A tyrosine stands out on one helix of the target, a two-component system response regulator from a Thermoplasmatota archaeon: its side chain combines a broad aromatic face with a polar tip. The binder is a nanobody of 123 residues.

Target sequence: MKKIIAVDDELDLLFTIKKVIEYSNDDYKVTTIDSGKKLFQQLKKETPDLILLDIMMPVENGWEIHKKIKSTPEWSRIPIIFISSVVDDTSKRTAREMGDDYLEKPFTFDDLNTKIKNVLNKIK

Starting nanobody: QVKLEESGGGSVQAGGSLRLSCAASGHISGILIMGWFRQVPGKEREGVARIRTGDGSTWYADSVRDRFTISQDNAKNTVYLQMNSLKLEDTAIYYCTLLNLPNGWITPHSIVWGQGTQVTVSS

The predicted pose of the binder on its target:
């Protein structure tokens, strides 16, 4: 069982992501979370195999959340795929420089599935 | 546009049976999954059962396995949930769902939800 956390303030998109991922692979379990506060509460209970992290969220954006995760030794190795509706070169460059991946909204199932498989099942 | 119409909910004594129906209408294309989620007030929605309309493969939550059966009538774009040996903990609002990805895109509109139908199990 691979445990995935998806973090986004768009609840309908969160449920869609959860259903699409879980319906496509019975070995995946997705927990949906709509805030940084709830994410850190969950991380204290259990470490996931992957975090899908929206950048543009109210209160605490995805970049701020990412920094906290990477600065915490017990969480720093959790792979992160950023999800963004922001398509500027600065955001893409920042994700690449940190060694994490990104996925632009809107995205296809094939793109999402490929990103997840590359992180969880195939090391490149 | 796709719409879901649910029916068959109601009240039943523990050990009894109910059959839920969900009919999809509108323009349906692409690969479809249909199924049910349920929600107890104050808790998150949980998956109950689903079926891949193309090949008929099914999935069930552990809590309902061997008691619930999902089936489909492709000629009517309808799925059914046969609920047998009902327990008090099966009391919930049951939502029909449909996943439609006609061009492969994931958007907030890829999932269609029914209005929900109440199922109440009493002792």
């Amino acid at each position: 069982m691979k445990k995935i956390i998806a973090v986004d303030d768009e609840l309908d998109l969160l449920f869609t992501i959860k259903k699409v991922i879980e319906y496509s692979n019975d070995d995946y379990k997705v927990t949906t979370i709509d805030s940084g506060k709830k994410l850190f509460q969950q991380l204290k209970k259990e470490t996931p195999d992957l975090i899908l992290l929206d950048i543009m969220m109210p209160v605490e954006n995805g970049w701020e959340i990412h920094k906290k995760i990477k600065s915490t030794p017990e969480w720093s190795r959790i792979p992160i795929i950023f999800i963004s509706s922001v398509v500027d070169d600065t955001s893409k460059r920042t994700a690449r420089e940190m060694g994490d991946d990104y996925l632009e909204k809107p995205f296809t199932f094939d793109d999402l599935n490929t990103k997840i498989k590359n992180v969880l099942n195939k090391i490149k | 546009q796709v719409k879901l119409e649910e029916s068959g909910g109601g009240s039943v004594q523990a050990g009894g049976s109910l059959r839920l129906s969900c009919a999809a209408s509108g323009h349906i294309s692409g690969i479809l999954i249909m199924g049910w989620f349920r929600q107890v007030p104050g808790k998150e929605r949980e998956g109950v059962a689903r079926i891949r309309t193309g090949d008929g493969s099914t999935w069930y939550a552990d809590s309902v396995r061997d008691r619930f059966t999902i089936s489909q009538d492709n000629a009517k774009n309808t799925v059914y949930l046969q609920m047998n040996s009902l327990k008090l903990e099966d009391t919930a609002i049951y939502y029909c769902t449909l996943l439609n990805l006609p061009n492969g895109w994931i958007t907030p509109h890829s999932i269609v939800w029914g209005q929900g139908t109440q199922v109440t199990v009493s002792s």

Every structure and every change in binding described here is computed, not measured. Each round mutates the reference, meaning the best design so far. Mutations are always in the binder, and numbering runs sequentially along each chain, without an antibody scheme.

## Round 1

Q: Does phenylalanine in place of Leu99, with leucine in place of Ile106, enhance binding?

A: No, it reduces predicted binding. Both CDR3 positions stay hydrophobic while changing shape. Neither this variant nor the starting design can be placed reliably on the target, so no contacts explain the drop.

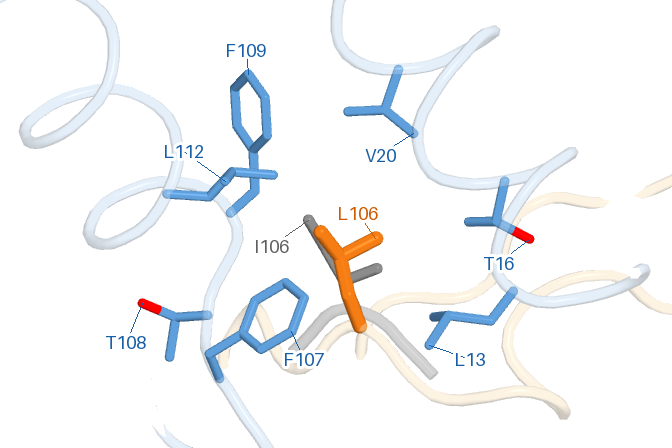
Leucine (orange) in place of Ile106 (gray), with target residues in blue, including Val20, Phe107 and Phe109. Here and below, any dashes link polar atoms that lie close in one sampled model; a bond that most other predictions lack is treated as absent in the text.

## Round 2

Q: Is a variant with asparagine in place of Ile33, glycine in place of Leu99, leucine in place of Ile106 and aspartate in place of Ser110 worth synthesizing for tighter binding?

A: No, it is expected to bind worse. CDR1 and CDR3 each give up a hydrophobic side chain, but without a dependable pose the cause stays open.

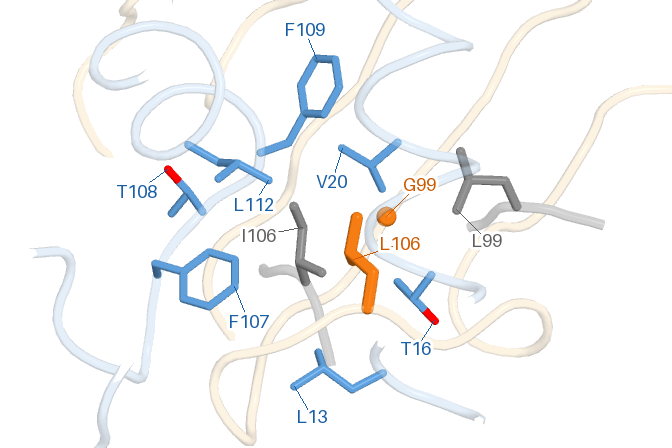
Leucine in place of Ile106 and glycine in place of Leu99, with target Thr16, Val20 and Phe109.

## Round 3

Q: Could alanine in place of Ile33 and valine in place of Ile106 weaken the interaction?

A: Unlikely; they are predicted to strengthen it, and this variant becomes the reference. A well-defined pose now appears. In CDR3, Val106 rests against target Val20, Phe107 and Phe109, and its backbone hydrogen-bonds to that of Phe107. In CDR1, Ala33 just grazes target Tyr23. Smaller side chains may let the loops settle closer, though neither mutation can be credited alone.

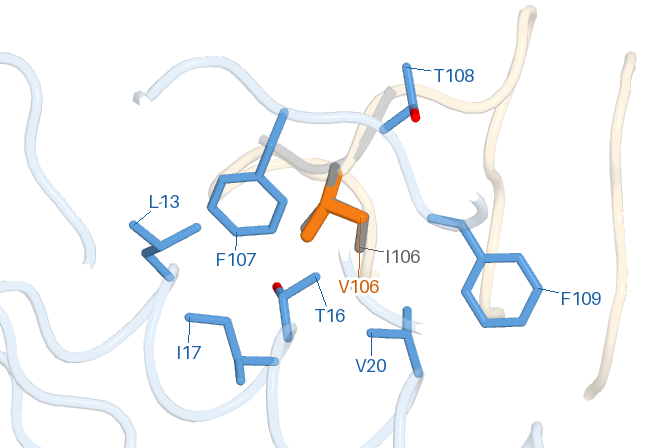
Valine in place of Ile106, with target Val20, Phe107 and Phe109.

## Round 4

Q: Which direction does binding move with lysine in place of Leu32, serine in place of Leu99, glycine in place of Leu101 and glutamate in place of Pro108?

A: Sharply downward, in the prediction. In the reference, Leu32 and Leu99 meet target Tyr23, Leu99 and Leu101 cover target Val20, and Pro108 lies against target Asp12 and Leu13. The variant has no clear pose, plausibly because so much nonpolar contact goes at once.

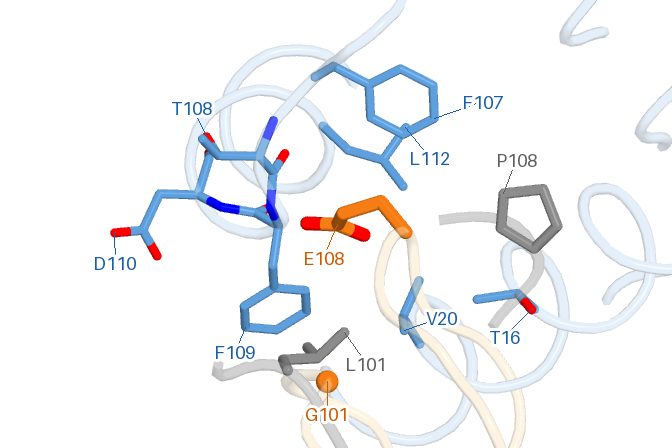
Glutamate in place of Pro108 and glycine in place of Leu101, overlaid on the earlier pose with target Thr16, Val20 and Phe109.

## Round 5

Q: Is it an upgrade to put alanine in place of Arg50, threonine in place of Arg52, aspartate in place of Leu99 and arginine in place of Ile111?

A: No, a large predicted downgrade, with an uncertain pose. Both CDR2 arginines of the reference form salt bridges with target Asp26, while Ile111 leans on target Phe15, Thr16 and Lys19. Removing those bridges and putting charges at two hydrophobic positions could each contribute.

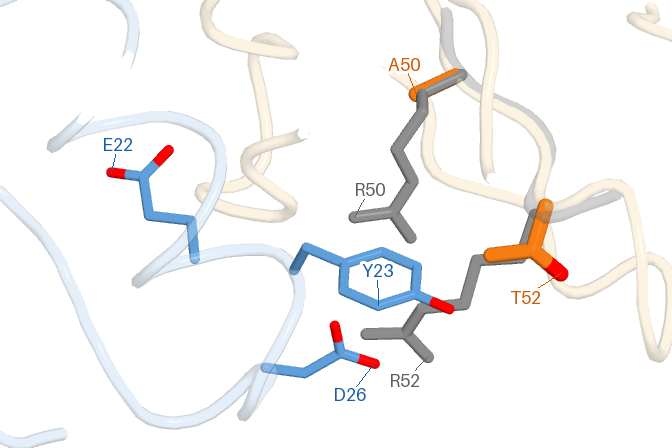
Threonine in place of Arg52 and alanine in place of Arg50, overlaid on the earlier pose with target Glu22, Tyr23 and Asp26.

## Round 6

Q: Does methionine in place of Ser110 enhance binding?

A: No, it greatly reduces modelled binding. This CDR3 serine only brushes target Thr16, yet replacing it leaves the pose unresolved. So light a contact does not explain so large a loss.

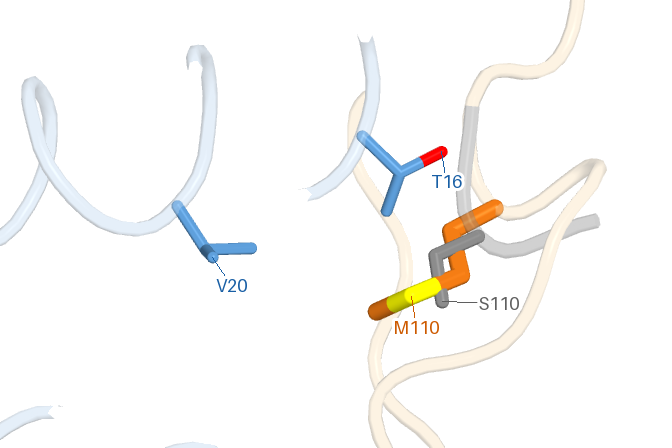
Methionine in place of Ser110, with target Thr16 and Val20.

## Round 7

Q: Is alanine in place of Ser110 worth synthesizing if the goal is tighter binding?

A: No, it is predicted to bind far worse, again without a reliable pose. Alanine is small, so bulk alone cannot account for both results. Like methionine, it lacks serine's hydroxyl, which suggests that polarity matters beside target Thr16.

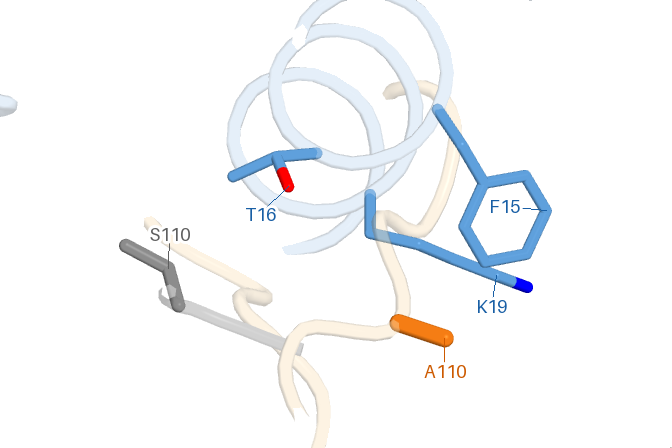
Alanine in place of Ser110, overlaid on the earlier pose with target Phe15, Thr16 and Lys19.

## Round 8

Q: Could serine in place of Trp105 weaken the interaction?

A: Yes, the computed interaction weakens. This CDR3 tryptophan spreads across the target loop of Pro106, Phe107 and Thr108. Serine probably offers too little surface to cover that stretch, and the binder's placement becomes doubtful.

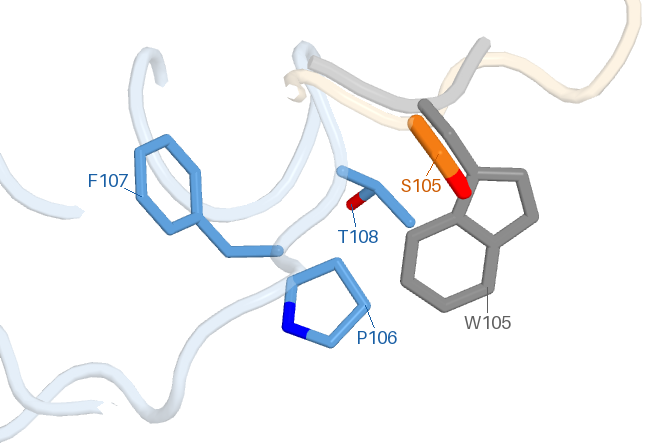
Serine in place of Trp105, with target Pro106, Phe107 and Thr108.

## Round 9

Q: Which direction does binding move with valine in place of Leu101 and tyrosine in place of Thr107?

A: Nowhere; predicted binding stays about flat, and the reference stands. In CDR3, the shorter Val101 loses hold of target Val20 and Phe109. Tyr107 skims target Leu13, Thr16 and Pro106 without threonine's backbone hydrogen bond to Thr16. Binder Leu32 gains contact with target Phe109, perhaps offsetting these losses.

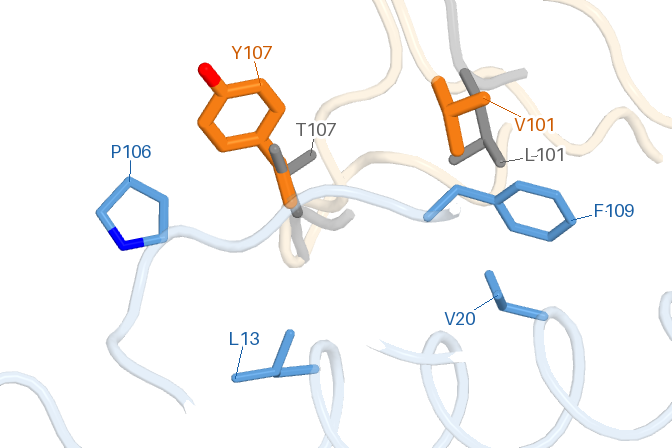
Tyrosine in place of Thr107 and valine in place of Leu101, with target Leu13, Val20, Pro106 and Phe109.

## Round 10

Q: Is tyrosine in place of Gly104, with alanine in place of Ser110, an upgrade?

A: No, a steep downgrade in the prediction, with no settled pose. Gly104 in CDR3 makes a backbone-to-backbone hydrogen bond with target Phe109, which a bulky residue might disturb. However, Ala110 is very damaging by itself, so the tyrosine's share is unknown.

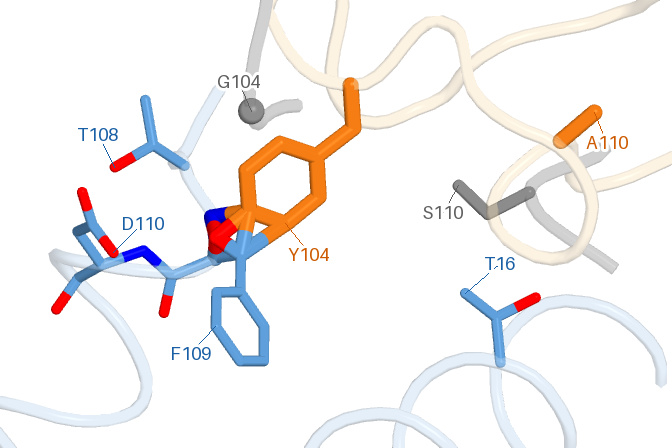
Tyrosine in place of Gly104 and alanine in place of Ser110, with target Thr16, Thr108 and Phe109.

## Round 11

Q: Does tyrosine in place of Ile31 enhance binding?

A: No, modelled binding is essentially unaltered, and the mutation is not kept. Neither side chain at this CDR1 position makes lasting contact with the target, which probably explains the indifference.

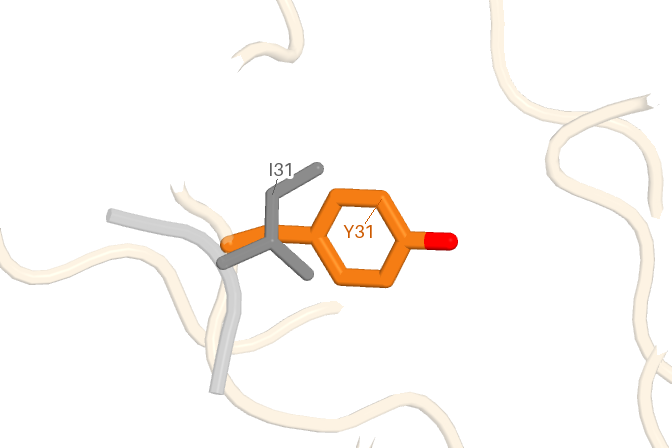
Tyrosine in place of Ile31, with no target residue near enough to draw.

## Round 12

Q: Is tyrosine in place of Pro108 worth making for tighter binding?

A: No, it is expected to bind worse. Proline tucks against Asp12 and Leu13 of the target helix, whereas the tyrosine variant finds no convincing pose. Proline's compact ring may both fit this spot and brace CDR3.

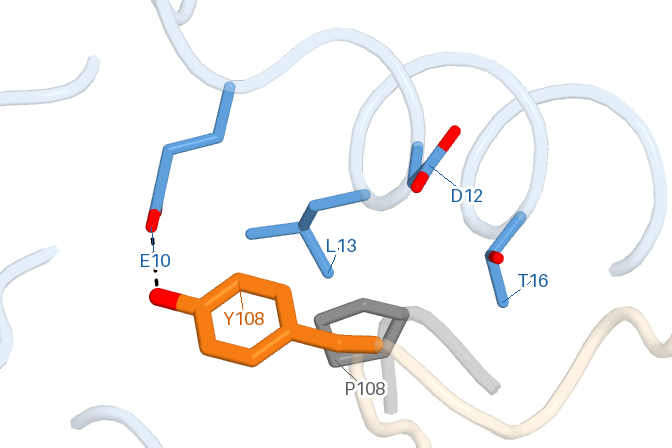
Tyrosine in place of Pro108, with target Asp12, Leu13 and Thr16.

## Round 13

Q: Could tyrosine in place of Trp105 and asparagine in place of Ser110 weaken the interaction?

A: Unlikely; the prediction is a stronger one, and both mutations enter the reference. Tyr105 covers the same target loop as tryptophan, consistent with a need for an aromatic ring. Asn110 stays polar and sits more fully against target Thr16, which also gains contact with binder Val106 and loses it with binder Ile111. Either mutation could be responsible.

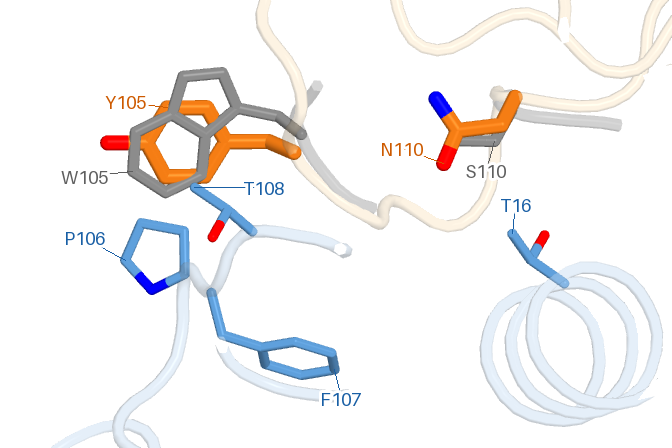
Tyrosine in place of Trp105 and asparagine in place of Ser110, with target Thr16, Pro106, Phe107 and Thr108.

## Round 14

Q: Which direction does binding move with phenylalanine in place of Ile111?

A: Upward, as computed, giving a new reference. This CDR3 position touches target Phe15 and Lys19 both before and after. The partners being the same, the gain may come from a flat ring fitting better against the target's phenylalanine and the hydrocarbon stem of its lysine.

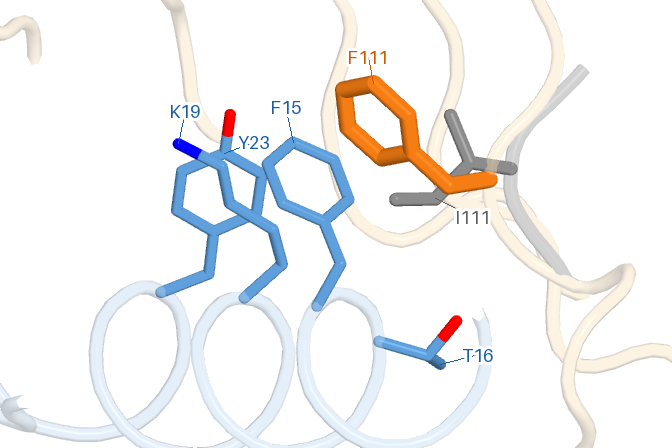
Phenylalanine in place of Ile111, with target Phe15, Lys19 and Tyr23.

## Round 15

Q: Is tyrosine in place of Leu32 an upgrade?

A: Yes, a predicted upgrade, and it joins the reference. Like leucine, this CDR1 tyrosine lies against target Tyr23. Binder Phe111 now reaches that ring too, while binder Arg52 trades its salt bridge with target Asp26 for a hydrogen bond to the backbone of target Ser24. The benefit may lie partly in this wider adjustment.

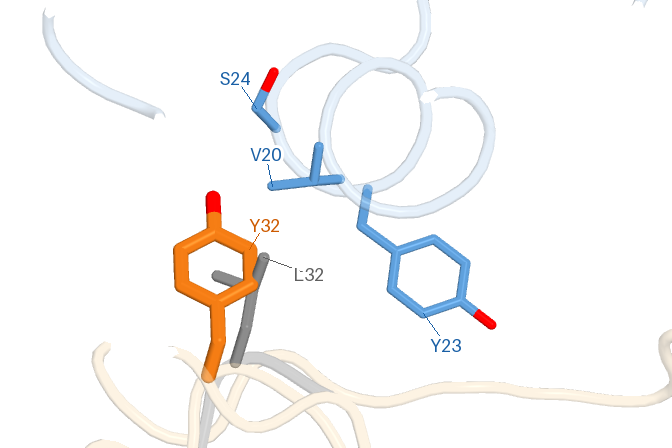
Tyrosine in place of Leu32, with target Val20, Tyr23 and Ser24.

## Round 16

Q: Does lysine in place of Asn110 enhance binding?

A: No, predicted binding falls a long way. Lysine hardly reaches target Thr16, and binder Tyr32 and Leu99 lose contact with target Tyr23. New hydrogen bonds, from binder Arg50 to the backbone of target Glu22 and from binder His109 to target Asp12, do not compensate. Polarity alone seems insufficient: position 110 appears to favor a short, uncharged polar residue.

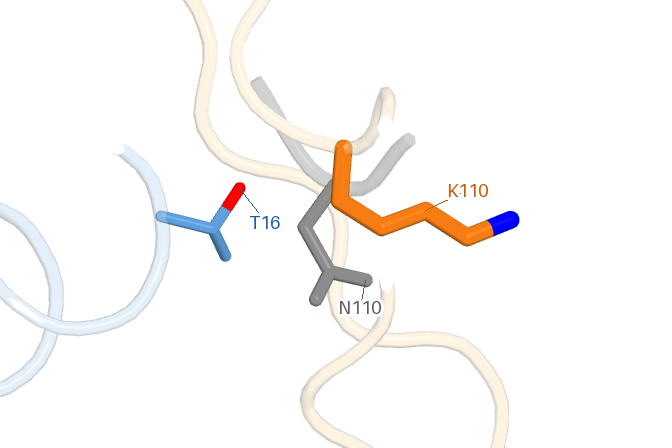
Lysine in place of Asn110, with target Thr16.

## Round 17

Q: Is a variant with leucine in place of Tyr32, tyrosine in place of Arg50, glutamate in place of Arg52 and methionine in place of Val106 worth synthesizing?

A: No, it is expected to bind much worse, and its pose is indefinite. It removes Arg50's salt bridge to target Asp26 and adds a negative charge nearby. Methionine may also crowd valine's seat among target Thr16, Phe107 and Phe109. With the Tyr32 gain reversed too, the causes cannot be separated.

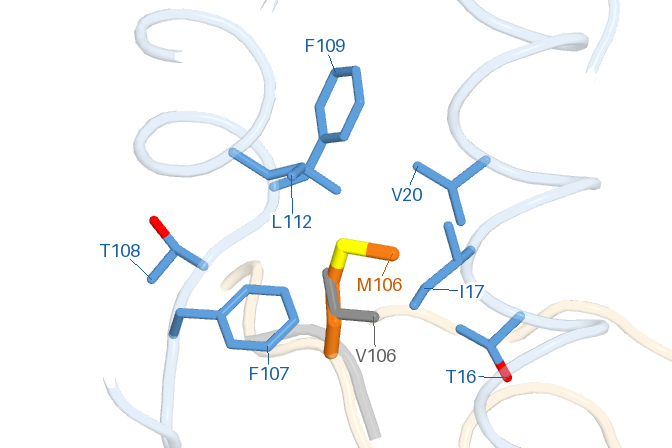
Methionine in place of Val106, with target Thr16, Val20, Phe107 and Phe109.

## Round 18

Q: Could tryptophan in place of Ile31, glycine in place of Thr53, lysine in place of Ser57 and leucine in place of Thr107 weaken the interaction?

A: Unlikely; the modelled interaction strengthens, and all four are kept. In CDR2, Lys57 adds a salt bridge to target Asp26 where serine has no steady contact, while position 53 stays unengaged. Trp31 now brushes target Tyr23 and Ser24, and Leu107 preserves the backbone hydrogen bond to target Thr16. Binder Val106 gains target Ile17 and Val20, binder Leu99 gains target Lys19, and binder Tyr32 leaves target Tyr23. The salt bridge is a plausible contributor, but it is not tested alone.

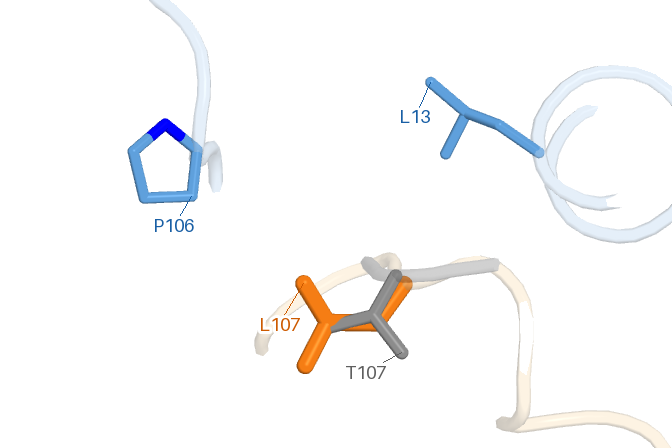
Leucine in place of Thr107, with target Leu13 and Pro106.

## What the target wants

The round 18 design is the best overall, with a confidently modelled interface and far better predicted binding than the start.

Final nanobody: QVKLEESGGGSVQAGGSLRLSCAASGHISGWYAMGWFRQVPGKEREGVARIRGGDGKTWYADSVRDRFTISQDNAKNTVYLQMNSLKLEDTAIYYCTLLNLPNGYVLPHNFVWGQGTQVTVSS

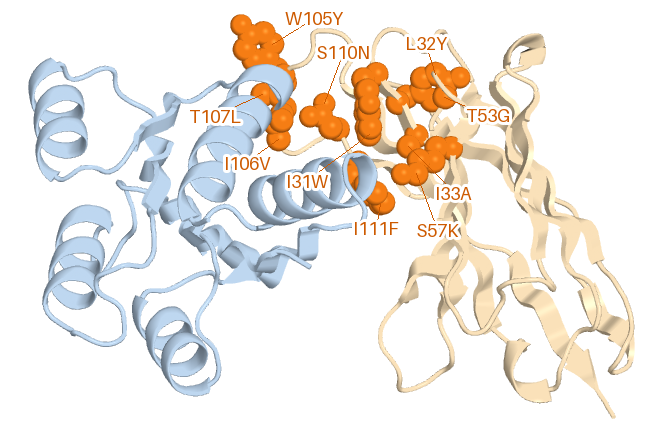
The whole final complex, with the target pale blue, the binder pale orange and side chains that differ from the start as orange spheres.

The predictions favor a largely hydrophobic CDR3 spanning the target's helix and neighboring loop. Binder position 106 suits a compact valine, and 105 and 111 suit aromatic rings. Leu99 and Pro108 cover the helix, joined by framework Phe37 and Trp113, while the backbones of binder residues 104, 106, 107 and 108 supply hydrogen bonds. Position 110 does best with a short, neutral polar side chain.

Around target Tyr23 and Asp26, the favored design has a small Ala33 and a positively charged CDR2: Arg50 and Lys57 pair with the aspartate, and Arg52 hydrogen-bonds to the target backbone. Tyrosine is preferred to leucine at binder position 32, although its direct contact does not last.

The predictions argue against alanine, methionine or lysine at binder position 110, serine at 105 and tyrosine at 108. Less certainly, because those mutations come in groups, they also discourage larger residues at 106, stripping CDR2 of positive charge, and putting polar or charged residues at the hydrophobic contacts.